Designing a nanobody against a hydroxymyristoyl-ACP dehydratase

How can a binder cover a surface that mixes greasy side chains with acids and hydroxyls? Burying the former tends to pay, while burying the latter costs energy unless new hydrogen bonds replace those to water. A largely helical site on hydroxymyristoyl-ACP dehydratase from Guyparkeria poses this problem.

Target sequence, possibly a single domain: MIDSPQPLAEWTPSPDMPVFRGHFPGNPLLPGAMLIDWAMSAYGDHLANTKAGGSGGADGVTAAPMAVRQARFPAPARPGIPLHLETQPARRGRTRLKVVATPAHGERHVVLDLLLEGQHTDPEATQ

Starting nanobody: QVQLVESGGGLVQPGRSLRLSCAASGYPVEDLFMAWYRQAPGKQRELVASIGMYGFTNYADSVKGRFTISRDNGKNTVYLQMNSLKPEDTAVYYCNVLLSDYWGQGTQVTVSS

Predicted structure:
């Protein structure tokens, strides 16, 4: 497989999280907005912990803020199921993030497919 | 262009509180993923807190329960409320748009007797 993604972060939402009491009784689901915020936080922290994403206050380099160009939710995310954050290259300087549920029983499946784009720094330089 | 201006740093005694502000211009903060980082002398810069576009927050373990990140979309400003300050919280605090190289110049927080 030429474009095998690698996990960047893992999270197993606890069944005891307060959000599941209201969303939804008898059918607990992680809100899609919470998935987006988690995925972007985990990706941002991953970049800050690598040399490619290292903070350089001295160099002052600025890239435009990354914006969500597209978010898709192919399947629901449920408490207790481990979630893996994966990235893969996308064309035109965009970044695709996927959150993949990995149940102990059953197939891995995507719960978030998120396409990010820099506001002004990336499109022309896509390889 | 997004510009970030931090304020609210200073010298305080242990156990006291400070509130840092990050005023953003050029882009609405509700559409940005905002973070506070800090860097102590001789240390690597570390993530302190972040707040996503939908309001969900994340914190470093060293500050959980003491620090609170929030935003005021009407003022286009993100805050870091820092309670129960300790000498090890001494650092330059930077506001950052996460997933970008956009950083403020920082504000010094010094916790000392």
């Amino acid at each position: 497989m030429i474009d095998s993604p690698q996990p960047l972060a893992e999270w197993t939402p606890s069944p005891d999280m307060p959000v599941f009491r209201g969303h939804f009784p008898g059918n607990p689901l992680l809100p899609g907005a919470m998935l987006i915020d988690w995925a972007m936080s985990a990706y941002g922290d991953h970049l800050a912990n690598t040399k490619a994403g290292g903070s350089g206050g001295a160099d002052g380099v600025t890239a435009a803020p990354m914006a969500v160009r597209q978010a898709r939710f192919p399947a629901p995310a449920r408490p207790g199921i481990p979630l893996h954050l994966e990235t893969q290259p996308a064309r035109r300087g965009r970044t695709r993030l996927k959150v993949v549920a990995t149940p102990a029983h059953g197939e891995r499946h995507v719960v978030l497919d998120l396409l990010l784009e820099g506001q002004h720094t990336d499109p022309e330089a896509t390889q | 262009q997004v510009q970030l201006v931090e304020s609210g740093g200073g010298l305080v005694q242990p156990g006291r509180s400070l509130r840092l502000s990050c005023a953003a211009s050029g882009y609405p903060v509700e559409d940005l993923f905002m973070a506070w980082y800090r860097q102590a002398p001789g240390k690597q810069r570390e993530l302190v807190a972040s707040i996503g576009m939908y309001g969900f927050t994340n914190y470093a373990d060293s500050v959980k329960g003491r620090f609170t990140i929030s935003r005021d979309n009407g003022k286009n400003t993100v805050y870091l409320q820092m309670n129960s300050l300790k000498p090890e919280d001494t650092a330059v605090y930077y506001c950052n748009v996460l997933l970008s190289d956009y950083w403020g110049q920082g504000t010094q927080v010094t916790v000392s007797s």

Numbering runs sequentially along each chain, without an antibody scheme. All structures and binding changes come from a model's assessment of each interface, not from measurement. Each variant is compared with its parent, the leading design at that point.

Problem. Binder L99, in CDR3, rests against target Y43 and M66. What does L99->T do?

Solution. It is predicted to bind far more weakly, and the model cannot place it reliably. Threonine is shorter and partly polar, probably a poor match for these hydrophobic neighbors.

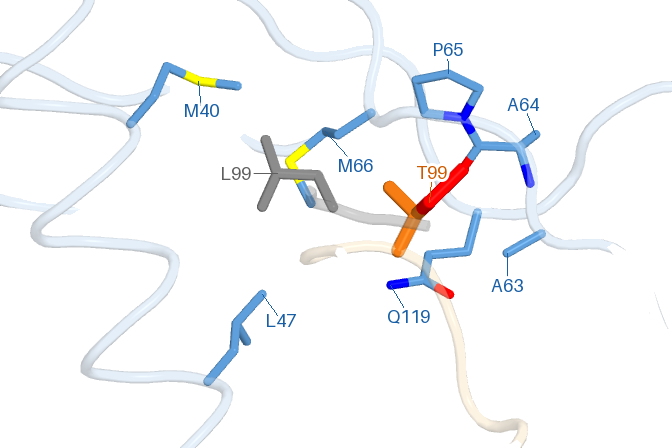
L99->T near target M40, L47 and M66, with the old side chain gray, the new one orange and target residues blue. Here and below, any dashes link polar atoms that lie close in one sampled model; a bond that most other predictions lack is treated as absent in the text.

Problem. In CDR2, binder M53 and F56 both make backbone hydrogen bonds to target D37, and F56 also contacts target A33 and M34. How does M53->Q + F56->I fare?

Solution. The modelled interaction gets weaker, with no dependable binding geometry. Losing the flat ring may matter, but the two replacements cannot be separated.

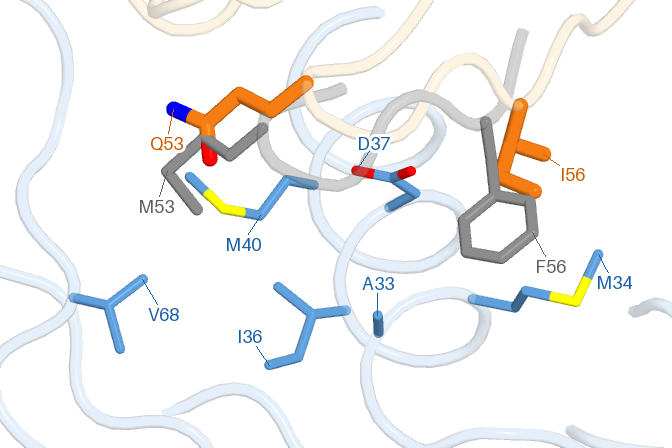
M53->Q + F56->I near target A33, M34 and D37.

Problem. What happens when L99->V puts a different nonpolar residue beside target Y43 and M66?

Solution. Predicted binding drops sharply, and the arrangement is uncertain. Since valine and threonine both lose, polarity is not the whole explanation. Both are short and branch near the backbone, so leucine's reach and shape probably count.

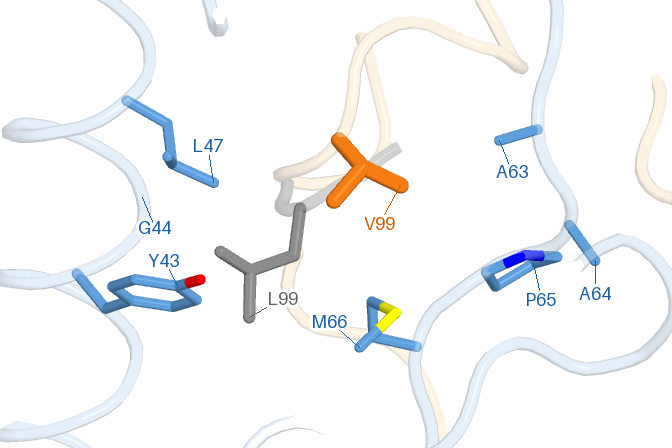
L99->V near target Y43, L47 and M66.

Problem. Binder V97 contacts target P65, while binder Y102 only grazes target V61, T62 and A63. What follows from V97->M + Y102->L in CDR3?

Solution. This variant is predicted to bind more tightly and becomes the parent. M97 reaches target A63 as well as P65, while L102 stays peripheral. Binder V2 and L4 gain backbone-to-backbone hydrogen bonds with target A63 and V61, though binder M53 loses its bond to target D37. Methionine's length may suit this nonpolar loop, but neither replacement is tested alone.

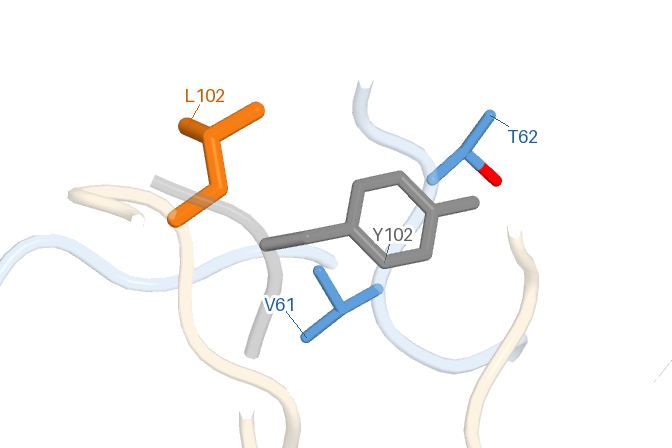
Y102->L near target V61 and T62.

Problem. Binder L98 now lies against target M40 and S41, and binder S100 brushes target A63. What is the effect of L98->M + S100->R?

Solution. The pair is predicted to diminish binding greatly, leaving no trustworthy placement. A bulky arginine might crowd the target loop, or methionine might fit the helix less well than leucine.

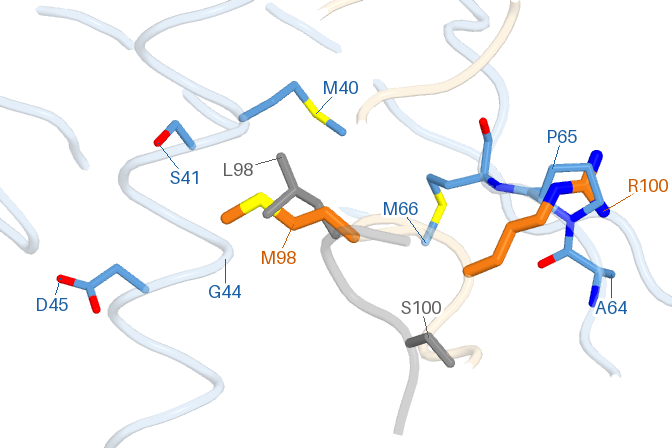
L98->M + S100->R near target M40, S41, A64 and P65.

Problem. Binder S50, in CDR2, hydrogen-bonds to target S41 in the starting complex. How does S50->Y compare with the parent?

Solution. The modelled interaction gets much weaker, and its geometry is unresolved. Tyrosine keeps a hydroxyl but carries it on a large ring, for which there is probably no room against the helix.

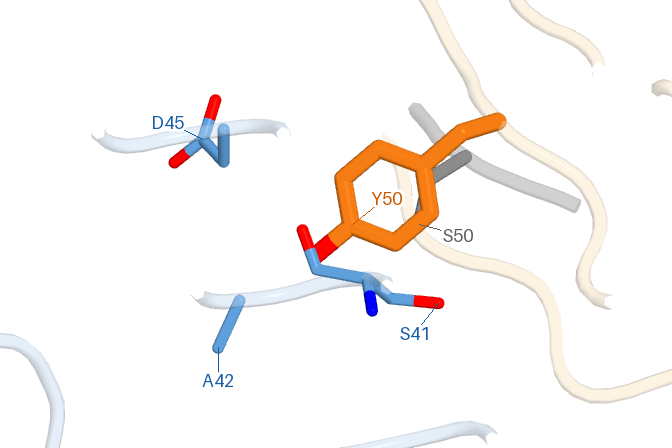
S50->Y near target S41, A42 and D45.

Problem. Binder Y54 covers target A33, I36 and D37, next to binder F56 on target A33, M34 and D37. What does Y54->I + F56->Y do?

Solution. Much weaker binding is predicted, without a reliable complex. Removing one ring and adding a hydroxyl to the other may disturb the packing around the backbone bonds to target D37. Either could be responsible.

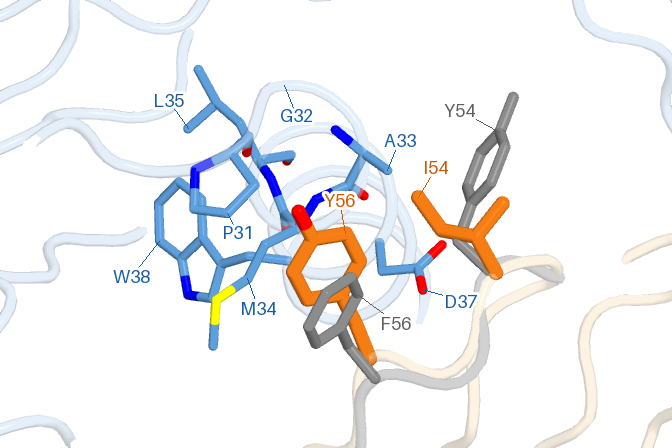
Y54->I + F56->Y near target A33, M34 and D37.

Problem. Binder M53 now has only marginal contact with target D37, as does binder D101 with target K51. What comes of M53->K + D101->N?

Solution. The pair is predicted to boost binding and is carried forward. K53 restores the backbone bond to target D37, while N101 contacts target G56 and G57 and hydrogen-bonds to the G56 backbone. The nanobody shifts, giving up the backbone bonds of its V2 and L4 but gaining a bond from its Y37 to target D45. A more positive binder may suit this acidic helix, although no K53 salt bridge is evident and the credit cannot be divided.

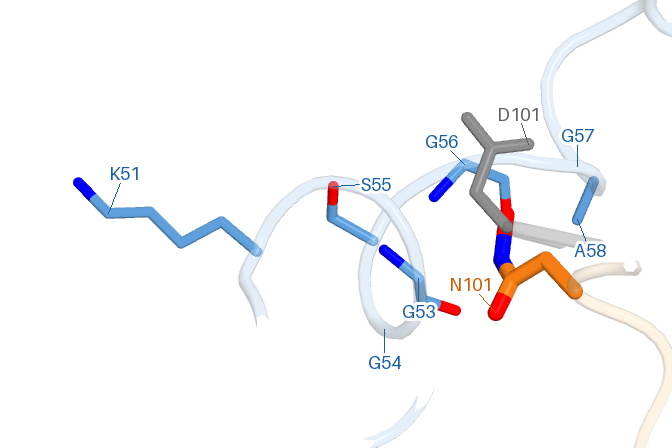
D101->N near target K51, G56 and G57.

Problem. Binder F56 sits on target A33, M34 and D37, and binder N101 engages target G56 and G57. How does F56->I + N101->D fare?

Solution. Predicted binding falls steeply, and the model settles on no convincing arrangement. Aspartate lacks asparagine's hydrogen-bond donor, which could matter. Every variant that replaces binder F56 also loses, though always alongside another change.

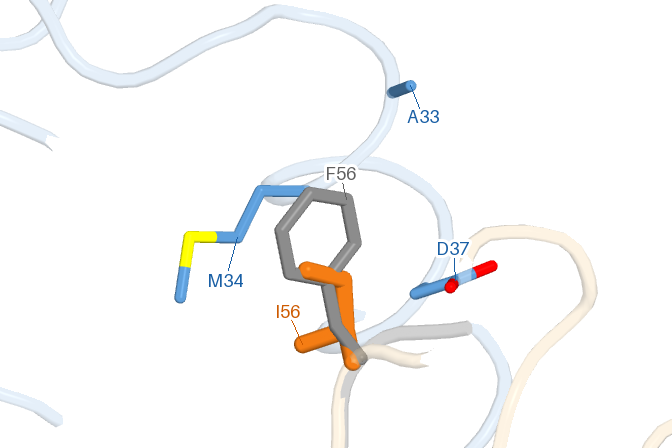
F56->I near target A33, M34 and D37.

Problem. In the current parent, binder L98 touches target S41 and G44. What does L98->F do?

Solution. It is predicted to bind far more weakly, with an uncertain placement. Target glycine lets leucine approach the helix closely, and a rigid ring probably cannot fit the same space. The earlier methionine variant is consistent with a need for leucine's shape.

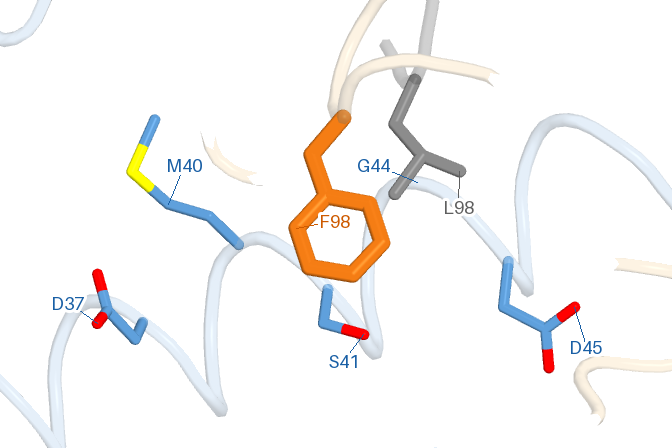
L98->F near target M40, S41 and G44.

Problem. Binder G52 skims target D37, and binder L99 now contacts target M40, Y43, G44 and M66. What follows from G52->H + L99->A?

Solution. The modelled interaction gets far weaker and cannot be positioned with confidence. Alanine presumably leaves the hydrophobic patch unfilled, echoing threonine and valine, but histidine may also crowd CDR2.

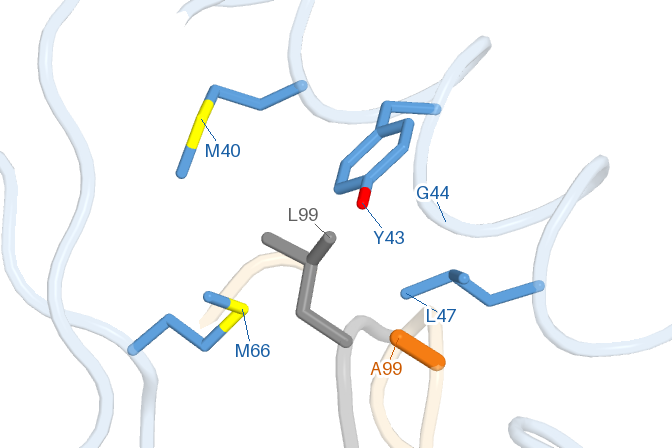
L99->A near target M40, Y43, G44 and M66.

Problem. Binder F33, in CDR1, lies against target D37 and M40. What is the effect of F33->N?

Solution. The variant is predicted to bind more tightly and becomes the new parent. N33 hydrogen-bonds to target S41 and the backbone of target D37, and binder S100 gains a bond to the backbone of target A64. The amide probably satisfies polar groups that phenylalanine could only cover.

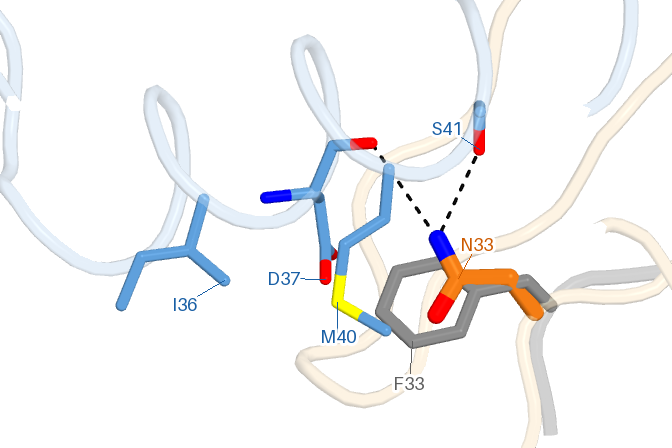
F33->N near target D37, M40 and S41.

Problem. Binder Y54 contacts target A33, I36 and D37, with a backbone bond to D37. What does Y54->L do?

Solution. It is predicted to diminish binding. Leucine keeps the same partners and the backbone bond, so the contacts do not explain the loss. A broad ring may simply cover this surface better.

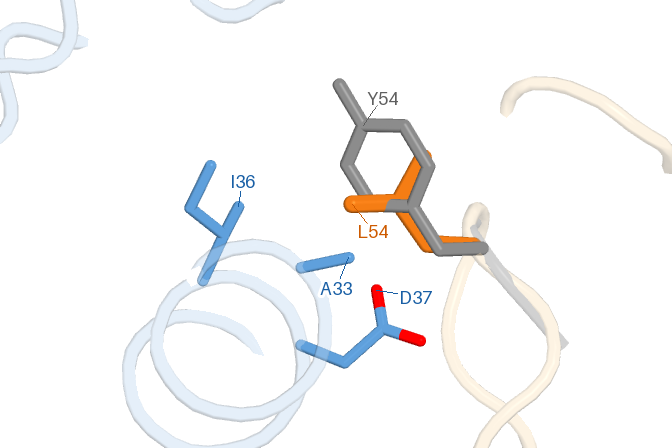
Y54->L near target A33, I36 and D37.

Problem. Binder N33 hydrogen-bonds to target S41 and the target D37 backbone. How does N33->Y compare?

Solution. Predicted binding is essentially unchanged, and the parent is kept. Y33 hydrogen-bonds to target D37 and contacts D37 and M40, while binder S100 loses its bond to target A64. Taken with phenylalanine, this suggests that hydrogen bonding matters more here than size.

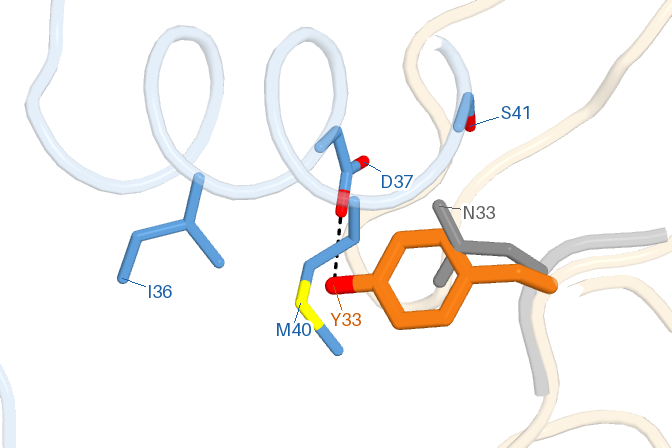
N33->Y near target D37, M40 and S41.

Problem. Binder Y27, in CDR1, touches target P65 and T121, and binder Y54 covers target A33, I36 and D37. What comes of Y27->M + Y54->L?

Solution. The modelled interaction gets much weaker. L54 keeps its partners, but M27 retains only target P65, the nanobody shifts, and binder M97 loses P65. The drop exceeds that of Y54->L alone, suggesting that the Y27 ring helps steady this edge of the interface.

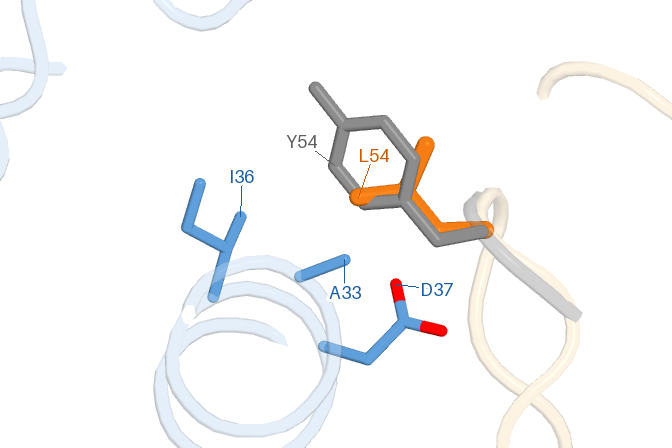
Y54->L near target A33, I36 and D37.

Problem. Binder G52 makes only faint contact with target D37. What does G52->H do by itself?

Solution. It is predicted to diminish binding severely, with no dependable complex. Glycine probably provides the clearance or backbone flexibility that CDR2 needs around target D37. This replacement could therefore account for much of the earlier loss with L99->A.

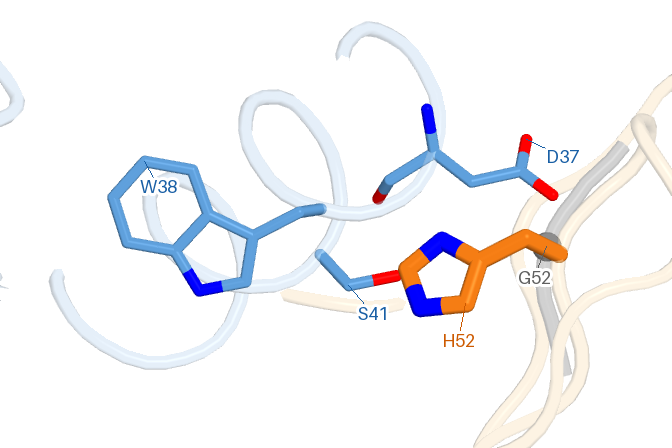
G52->H near target D37, W38 and S41.

The best design overall carries F33->N + M53->K + V97->M + D101->N + Y102->L. It is predicted to bind far more tightly than the starting nanobody, with a confidently modelled interface.

Final sequence: QVQLVESGGGLVQPGRSLRLSCAASGYPVEDLNMAWYRQAPGKQRELVASIGKYGFTNYADSVKGRFTISRDNGKNTVYLQMNSLKPEDTAVYYCNMLLSNLWGQGTQVTVSS

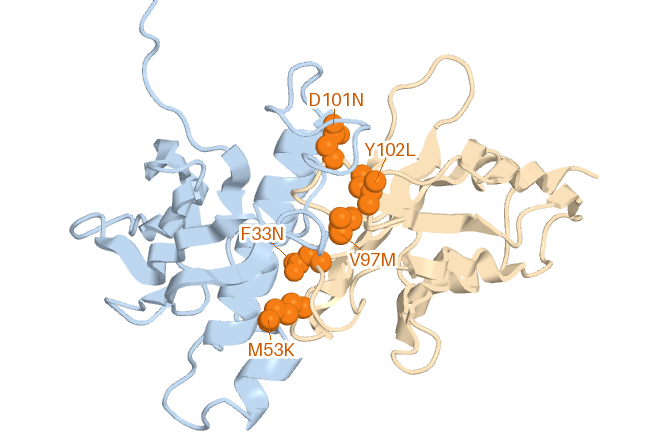
The final complex, with the target pale blue, the binder pale orange and side chains that differ from the start shown as orange spheres.

What does this target want from a binder? The predictions favor surrounding target D37 with backbone hydrogen bonds from binder positions 53 to 56, keeping glycine at 52 and the ring of Y54, and probably that of F56. Binder position 33 does best with a hydrogen-bonding side chain, asparagine or tyrosine. Leucines are favored at binder 98, against target S41 and G44, and at 99, against target M40, Y43 and M66. Binder Y27 and M97 cover target P65, and binder Y37 bonds to target D45. Binder M97 with L102, and K53 with N101, are supported only as pairs.

The predictions argue against bulky residues at binder positions 50 and 52, phenylalanine at 98, short side chains at 99 and leucine at 54.